# Helical minibinder replacements against an ArnR1-like domain

The surface covered by the binder was a largely helical face of the ArnR1-like winged helix-turn-helix domain-containing protein from *Candidatus* Nitrososphaera gargensis, together with adjoining strands and loops. All structures and binding outcomes here were computed, and none was measured.

Target sequence: MQLMKIIEDSYLNGRGIMSVDELISALGSFDSFTLRRQILTLEGKGLVKKSERGYMLTEKGKQKLQDFLQKK

Starting binder, 80 residues: SDRLARRVRRFVREAMRALQRRGSPEDAEAFALEFINFIERYASARSRREQRRAFRRFLALLARVSPVMRDITRDAAREL

Predicted starting complex, target first:
Amino acid sequence: MQLMKIIEDSYLNGRGIMSVDELISALGSFDSFTLRRQILTLEGKGLVKKSERGYMLTEKGKQKLQDFLQKK
Amino acid sequence: SDRLARRVRRFVREAMRALQRRGSPEDAEAFALEFINFIERYASARSRREQRRAFRRFLALLARVSPVMRDITRDAAREL
């Protein structure tokens, strides 16, 4: 709940388009705790950051994802 | 309608379960990174068509990550 409040504080603008928190809420009772924990881990590694609209990849995160896709 | 959102929820649930059973830590990290990209595209979509397109792109990119994801994304893509 408390972590979801942090995400919710990011979504004041952009209504009419589903925000990150609205998407997570629409994911329902799925084990969002596990996915939330993974996102927080990525934030601690500097791969993602909070934005006004939720989470976004940092430049480091974009490079890491591109490395994954290129190896495959 | 909620149909697309329900399909997204179902897929994410199935993917996370599969990653826990058979996925590597690297697969799980790649999934989470691409999930954040997907959320941004989905949230920025201005129509249901754009939302569906964002989900299709998410599935396609995940299929490149590992065999575990390929099977699950194939099933989800057929339903879409």

The starting design, which had no reliable predicted pose, served as the first lead. Each candidate was made from the current lead and compared with it. Replacements always refer to the binder.

## Arg13→Val and Glu29→Gln

Arg13→Val in helix 1 with Glu29→Gln in helix 2 scored below the starting design. Each removed a charge, but neither design docked convincingly, so contacts could not explain the difference.

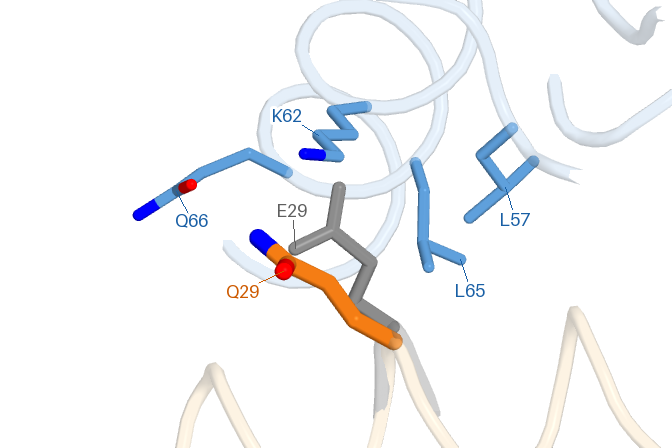
Glu29→Gln near target Leu57, Lys62 and Leu65, with the old binder laid onto the new pose (old side chain gray, new orange, target blue). In every panel, a dashed line is a polar contact in that particular model; only those that persist from model to model count as bonds in the text.

## Arg9→Val and Ile39→Ala

Arg9→Val and Ile39→Ala were together predicted to stabilize the complex greatly, and became the current lead. A credible pose appeared, with Val9 on helix 1 against target Ala26 and Leu27, and Ala39 on helix 2 against target Val20. Smaller nonpolar side chains plausibly let both helices settle onto these hydrophobic residues, though neither replacement was tested alone.

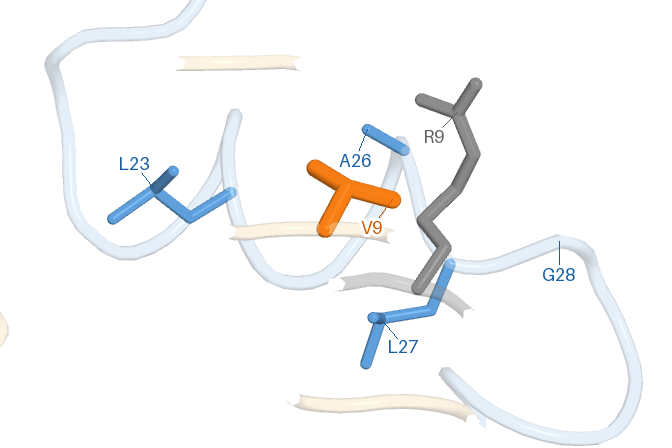
Arg9→Val beside target Leu23, Ala26 and Leu27.

## Val9→Arg, Asp27→Glu and Asn37→Val

The candidate with Val9→Arg, Asp27→Glu and Asn37→Val scored far below the lead. Arg9 kept valine's partners and added a hydrogen bond to the backbone of target Ala26, but brought a charge to a nonpolar patch. Glu27 stayed peripheral, and Val37 touched target Leu57 as asparagine had. On helix 3, binder Arg64 lost target Leu69.

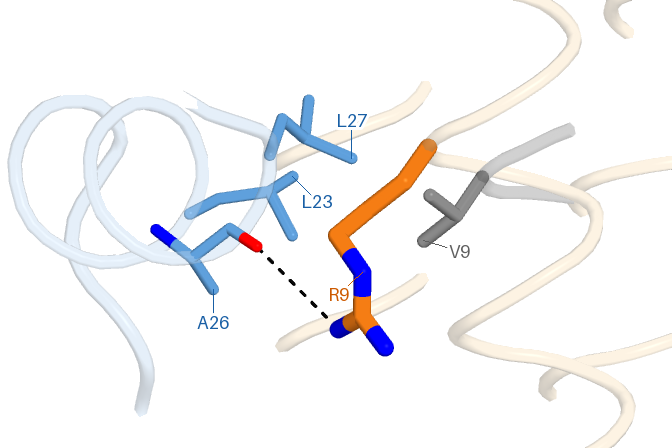
Val9→Arg beside target Leu23, Ala26 and Leu27.

## Glu34→Leu, Ile36→Val and Glu40→Tyr

Glu34→Leu, Ile36→Val and Glu40→Tyr scored above the lead and were carried forward. Leu34 gave target Leu65 a nonpolar neighbor in place of an acid. Val36 kept isoleucine's contacts with target Ile39, Val48, Tyr55, Met56 and Leu57. Tyr40 lay against target Arg53 and Met56, where glutamate had only grazed the surface. A better hydrophobic match along helix 2 may explain the joint gain.

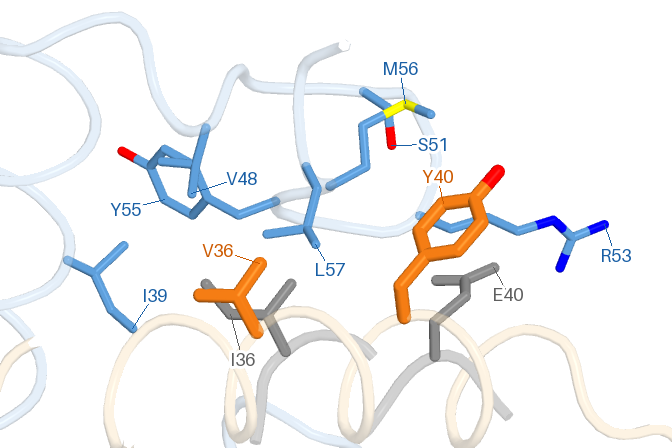
Ile36→Val and Glu40→Tyr with target Ile39, Val48, Arg53, Met56 and Leu57.

## Leu33→Trp, Val36→Ile and Asn37→Ile

Leu33→Trp, Val36→Ile and Asn37→Ile were predicted to destabilize the complex severely. No reliable pose remained. Binder Leu33 had sat among target Leu42, Leu47, Lys64 and Phe68, where tryptophan may have been too large. Ile36 had been accommodated earlier, making it a less likely cause, while the effect of Ile37 beside target Leu57 was unresolved.

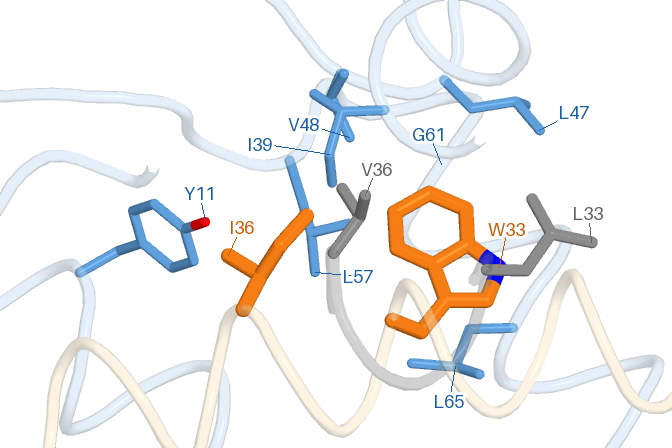
Leu33→Trp and Val36→Ile near target Ile39, Leu47, Val48 and Leu57.

## Ala5→Ser, Glu26→Gln and Leu33→Gln

With Ala5→Ser, Glu26→Gln and Leu33→Gln, the design scored far below the lead. Its pose became uncertain. Polar groups replaced the side chains facing target Met18 and the Leu42 patch, and Gln26 could not keep glutamate's salt bridge to target Lys71. Any of these could have contributed.

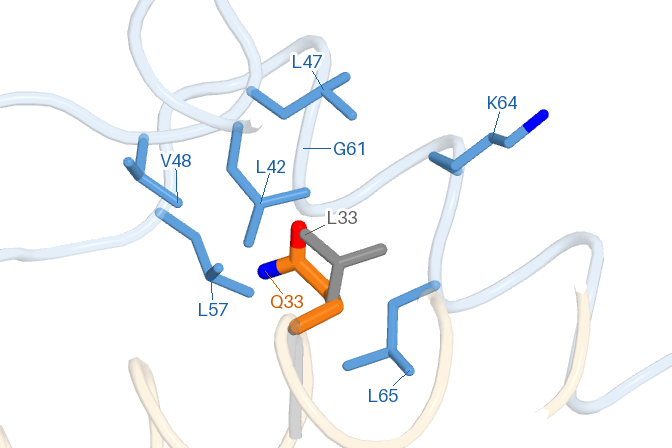
Leu33→Gln, laid onto the lead's pose, near target Leu42, Leu47 and Lys64.

## Phe35→Asn and Ala43→Met

A large predicted destabilization followed Phe35→Asn and Ala43→Met. Binder Phe35 had rested on target Ile24, Leu35 and Ile39, whereas the small, polar asparagine made only glancing contact. Met43 reached target Leu23, but binder Ala39 left target Val20 and binder Arg17 lost its salt bridge to target Asp31.

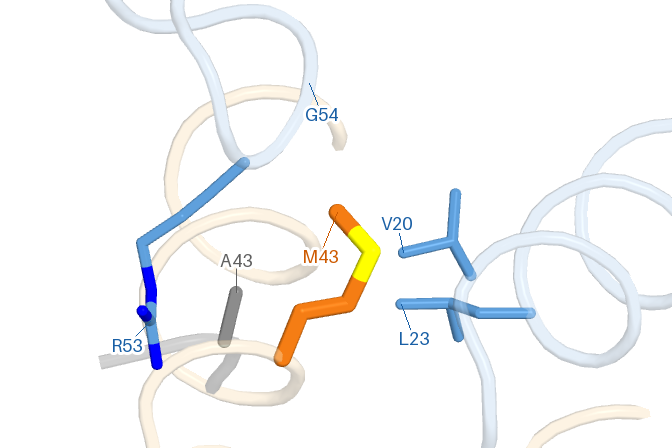
Ala43→Met near target Val20, Leu23 and Arg53.

## Arg13→Phe and Ala30→Val

Arg13→Phe with Ala30→Val scored well below the lead, by a large margin. Arginine had both covered target Leu27 and paired with target Asp31, and phenylalanine hardly reached either. Val30 kept alanine's contact with target Phe68, so position 13 seemed the likelier source of the loss.

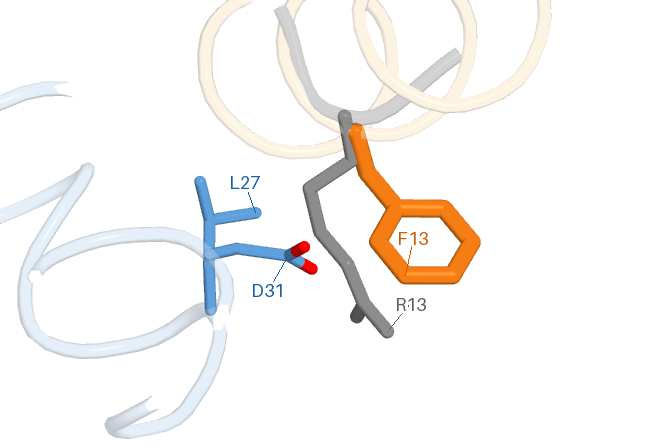
Arg13→Phe beside target Leu27 and Asp31.

## Glu29→Lys, Leu34→Ile and Phe35→Met

Glu29→Lys, Leu34→Ile and Phe35→Met were predicted to destabilize the complex greatly. Glutamate's salt bridges to target Lys45 and Lys64 gave way to a positive charge near Lys45, probably a repulsive one. Ile34 still met target Leu65, but Met35 traded the ring's partners for target Leu23. The binder shifted, and its Ala5 and Val9 lost their contacts.

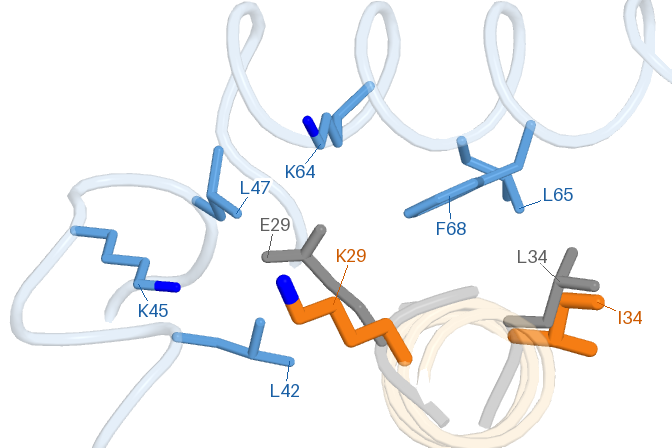
Glu29→Lys and Leu34→Ile near target Lys45, Lys64, Leu65 and Phe68.

## Val12→Ala and Phe35→Leu

The pair Val12→Ala and Phe35→Leu scored below the lead. Alanine scarcely reached target Leu27, which valine had covered. The new leucine touched target Leu23 and Leu35 but missed Ile24 and Ile39, and the pose moved. Both side chains remained nonpolar, suggesting that size mattered too.

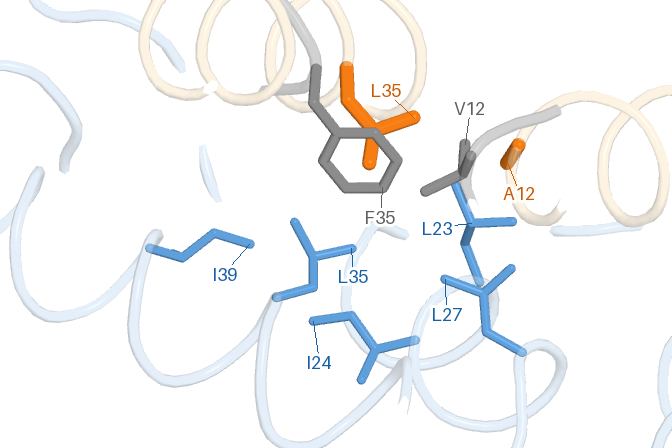
Phe35→Leu and Val12→Ala with target Leu23, Ile24, Leu27, Leu35 and Ile39.

## Met16→His and Glu29→Leu

Met16→His and Glu29→Leu were predicted to destabilize the complex. Histidine kept much of methionine's packing and added hydrogen bonds to target Asp31 and Thr34. Leu29 retained target Phe68 but could not pair with Lys45 or Lys64, a loss that may have outweighed the new bonds.

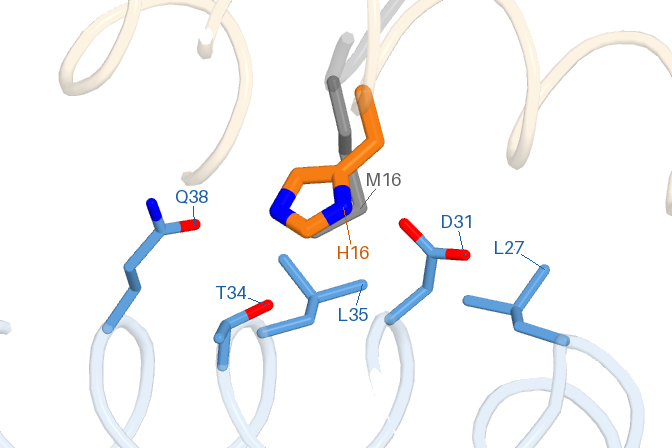
Met16→His beside target Asp31, Thr34 and Leu35.

## Leu33→Lys and Tyr40→His

Combining Leu33→Lys with Tyr40→His gave a candidate that scored far below the lead. It had no dependable pose. Lysine would have put a charge into a mostly hydrophobic site beside target Lys64, while histidine offered a smaller ring to target Arg53 and Met56.

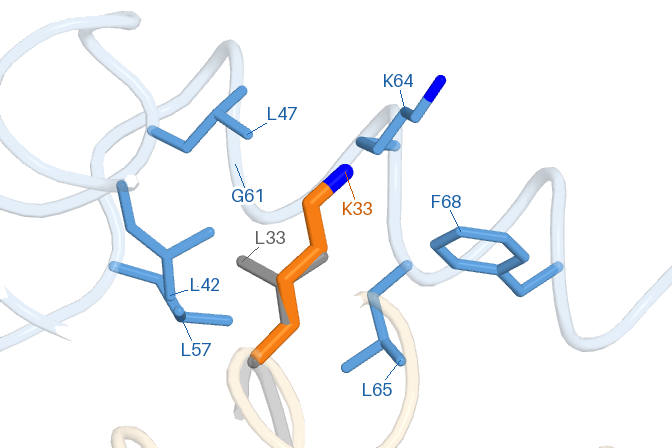
Leu33→Lys, laid onto the lead's pose, near target Leu42, Leu47, Lys64 and Phe68.

## Leu33→Asp, Val36→Ile and Ser44→Tyr

Leu33→Asp, Val36→Ile and Ser44→Tyr were predicted to be strongly destabilizing. Docking again became unreliable. Aspartate was probably too short and polar for leucine's site, although Ile36 and the bulky Tyr44 near target Arg53 also changed. Every candidate that replaced binder Leu33 had lost its pose.

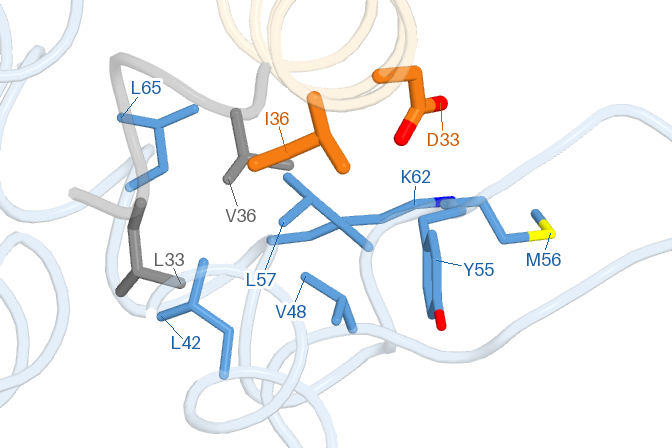
Val36→Ile and Leu33→Asp near target Leu42, Val48, Leu57 and Leu65.

## Val12→Ala and Tyr40→Ile

Val12→Ala with Tyr40→Ile scored below the lead. Ala12 again fell almost out of reach of target Leu27, and Ile40 kept target Arg53 but lost Met56. Both replacements reduced packing, so neither could be singled out.

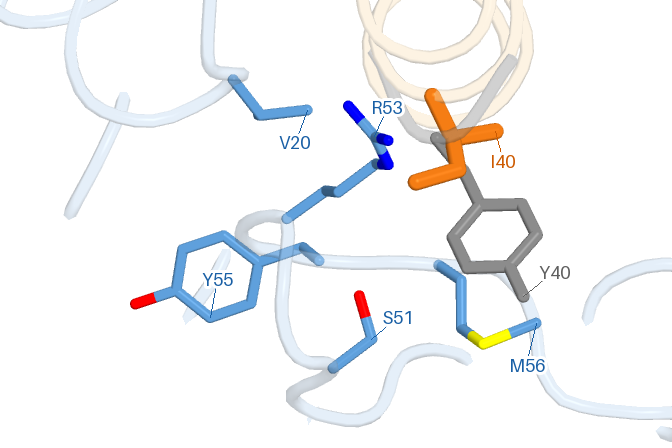
Tyr40→Ile near target Arg53, Tyr55 and Met56.

## Asp2→Ser and Ala32→Thr

Asp2→Ser and Ala32→Thr scored about level with the lead, which was retained. In the opening loop, serine lost aspartate's hydrogen bond to the backbone of target Met18. Thr32 kept target Leu42, reached Ile39 and hydrogen-bonded to Gln38. The gains and losses may have canceled.

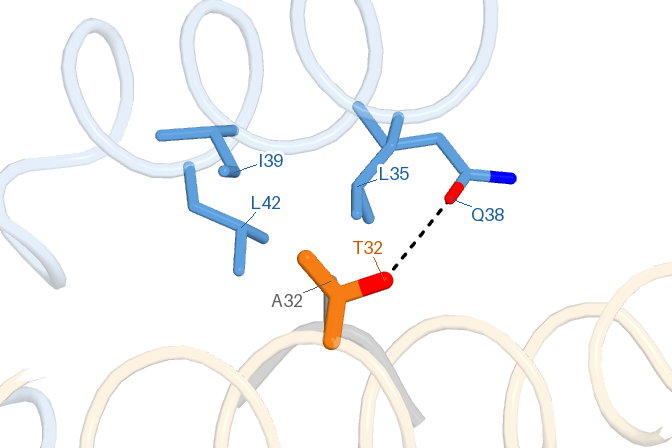
Ala32→Thr beside target Gln38, Ile39 and Leu42.

## Ala28→Gln and Ser44→Ala

Ala28→Gln and Ser44→Ala were predicted to stabilize the complex, and this candidate became the current lead. Before and after, the two positions only brushed target Gln38 and Arg53, respectively, so their own contacts did not explain the gain. Elsewhere, binder Glu29 reached target Leu42 and binder Tyr42 hydrogen-bonded to the backbone of target Met18. Alanine's preference for helices may have helped.

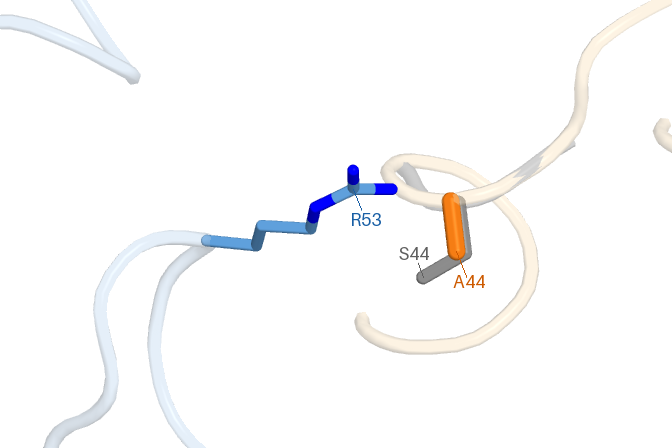
Ser44→Ala beside target Arg53.

## Val9→Arg and Glu29→Ala

Val9→Arg together with Glu29→Ala scored far below the new lead. Valine had touched target Leu23, Ala26 and Leu27, of which arginine kept only Leu27. Ala29 gave up both lysine salt bridges and target Leu42. The pose shifted, and binder Asp2, Ala5 and Tyr42 lost their contacts with target Met18.

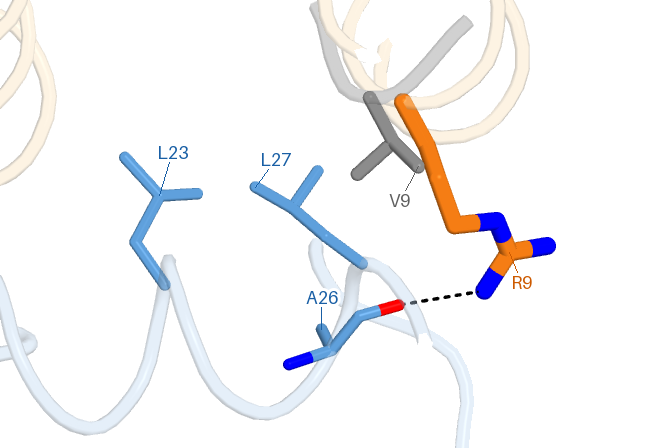
Val9→Arg beside target Leu23, Ala26 and Leu27.

## Glu26→Arg, Phe35→Leu and Ala44→Lys

Glu26→Arg, Phe35→Leu and Ala44→Lys brought a large predicted destabilization. Arg26 still lay on target Phe68 but placed a like charge near target Lys71. The leucine again missed target Ile24 and Ile39, and Lys44 stayed peripheral. Repulsion and poorer packing probably added up.

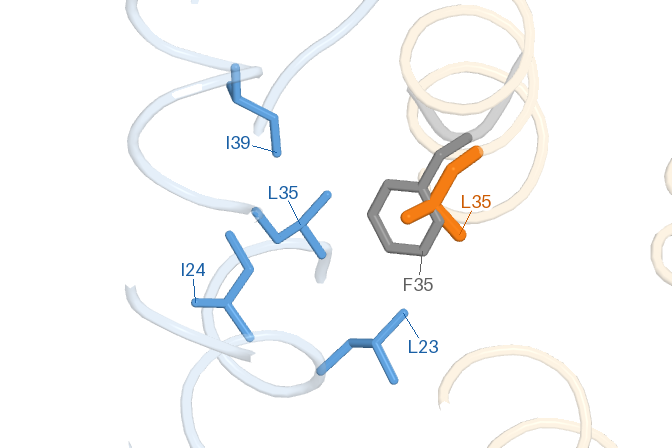
Phe35→Leu with target Leu23, Ile24, Leu35 and Ile39.

## Phe35→Leu and Ala39→Tyr

Phe35→Leu with Ala39→Tyr scored far below the lead. Of the phenylalanine's partners, leucine kept only target Leu35. Tyr39 gained nothing beyond alanine's contact with target Val20, and its bulk may have disturbed the fit, since binder Ala32 lost target Leu42 and binder Glu29 lost target Phe68.

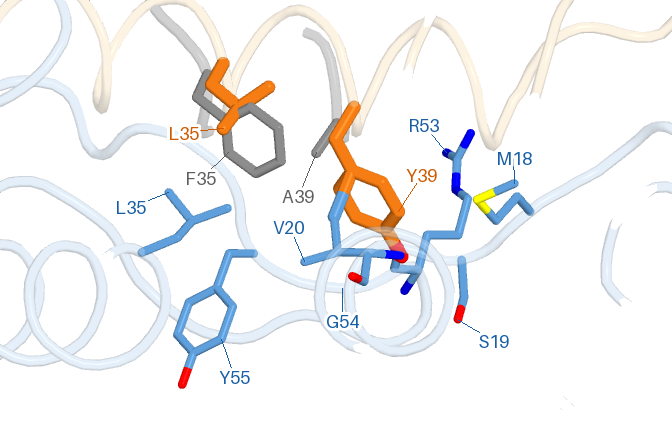
Ala39→Tyr and Phe35→Leu near target Met18, Val20 and Leu35.

## The final design

The best design carried Arg9→Val, Ala28→Gln, Glu34→Leu, Ile36→Val, Ile39→Ala, Glu40→Tyr and Ser44→Ala. It scored far above the start and had a confidently predicted interface.

Final binder: SDRLARRVVRFVREAMRALQRRGSPEDQEAFALLFVNFAYRYAAARSRREQRRAFRRFLALLARVSPVMRDITRDAAREL

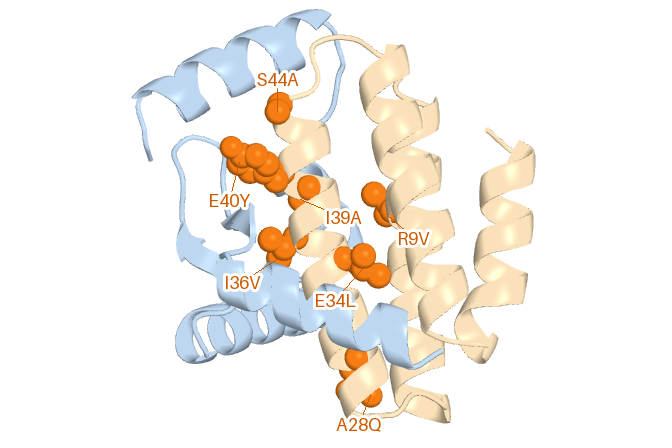
The final complex, with the target pale blue, the binder pale orange and side chains that differ from the start as orange spheres.

## What the predictions favored

The predictions favored a closely fitted hydrophobic face on binder helix 2, though all the evidence came from combined replacements. That face comprised Leu33 against target Leu42 and Phe68, Leu34 against target Leu65, and Phe35 across target Ile24, Leu35 and Ile39. Val36 met the target's strands, a small Ala39 faced target Val20, and an aromatic Tyr40 lay on target Met56. On helix 1, compact nonpolar Val9 and Val12 covered target Leu27.

Around this core, the models preferred complementary charge: binder Glu29 between target Lys45 and Lys64, an acid at binder position 26 near target Lys71, and binder Arg13 and Arg17 near target Asp31.

The replacements to avoid, judging from the candidates that scored lower, were polar, charged or oversized residues at binder position 33, smaller ones at 12 and 35, bulk at 39, arginine at 9, and loss or reversal of the negative charge at 26 and 29.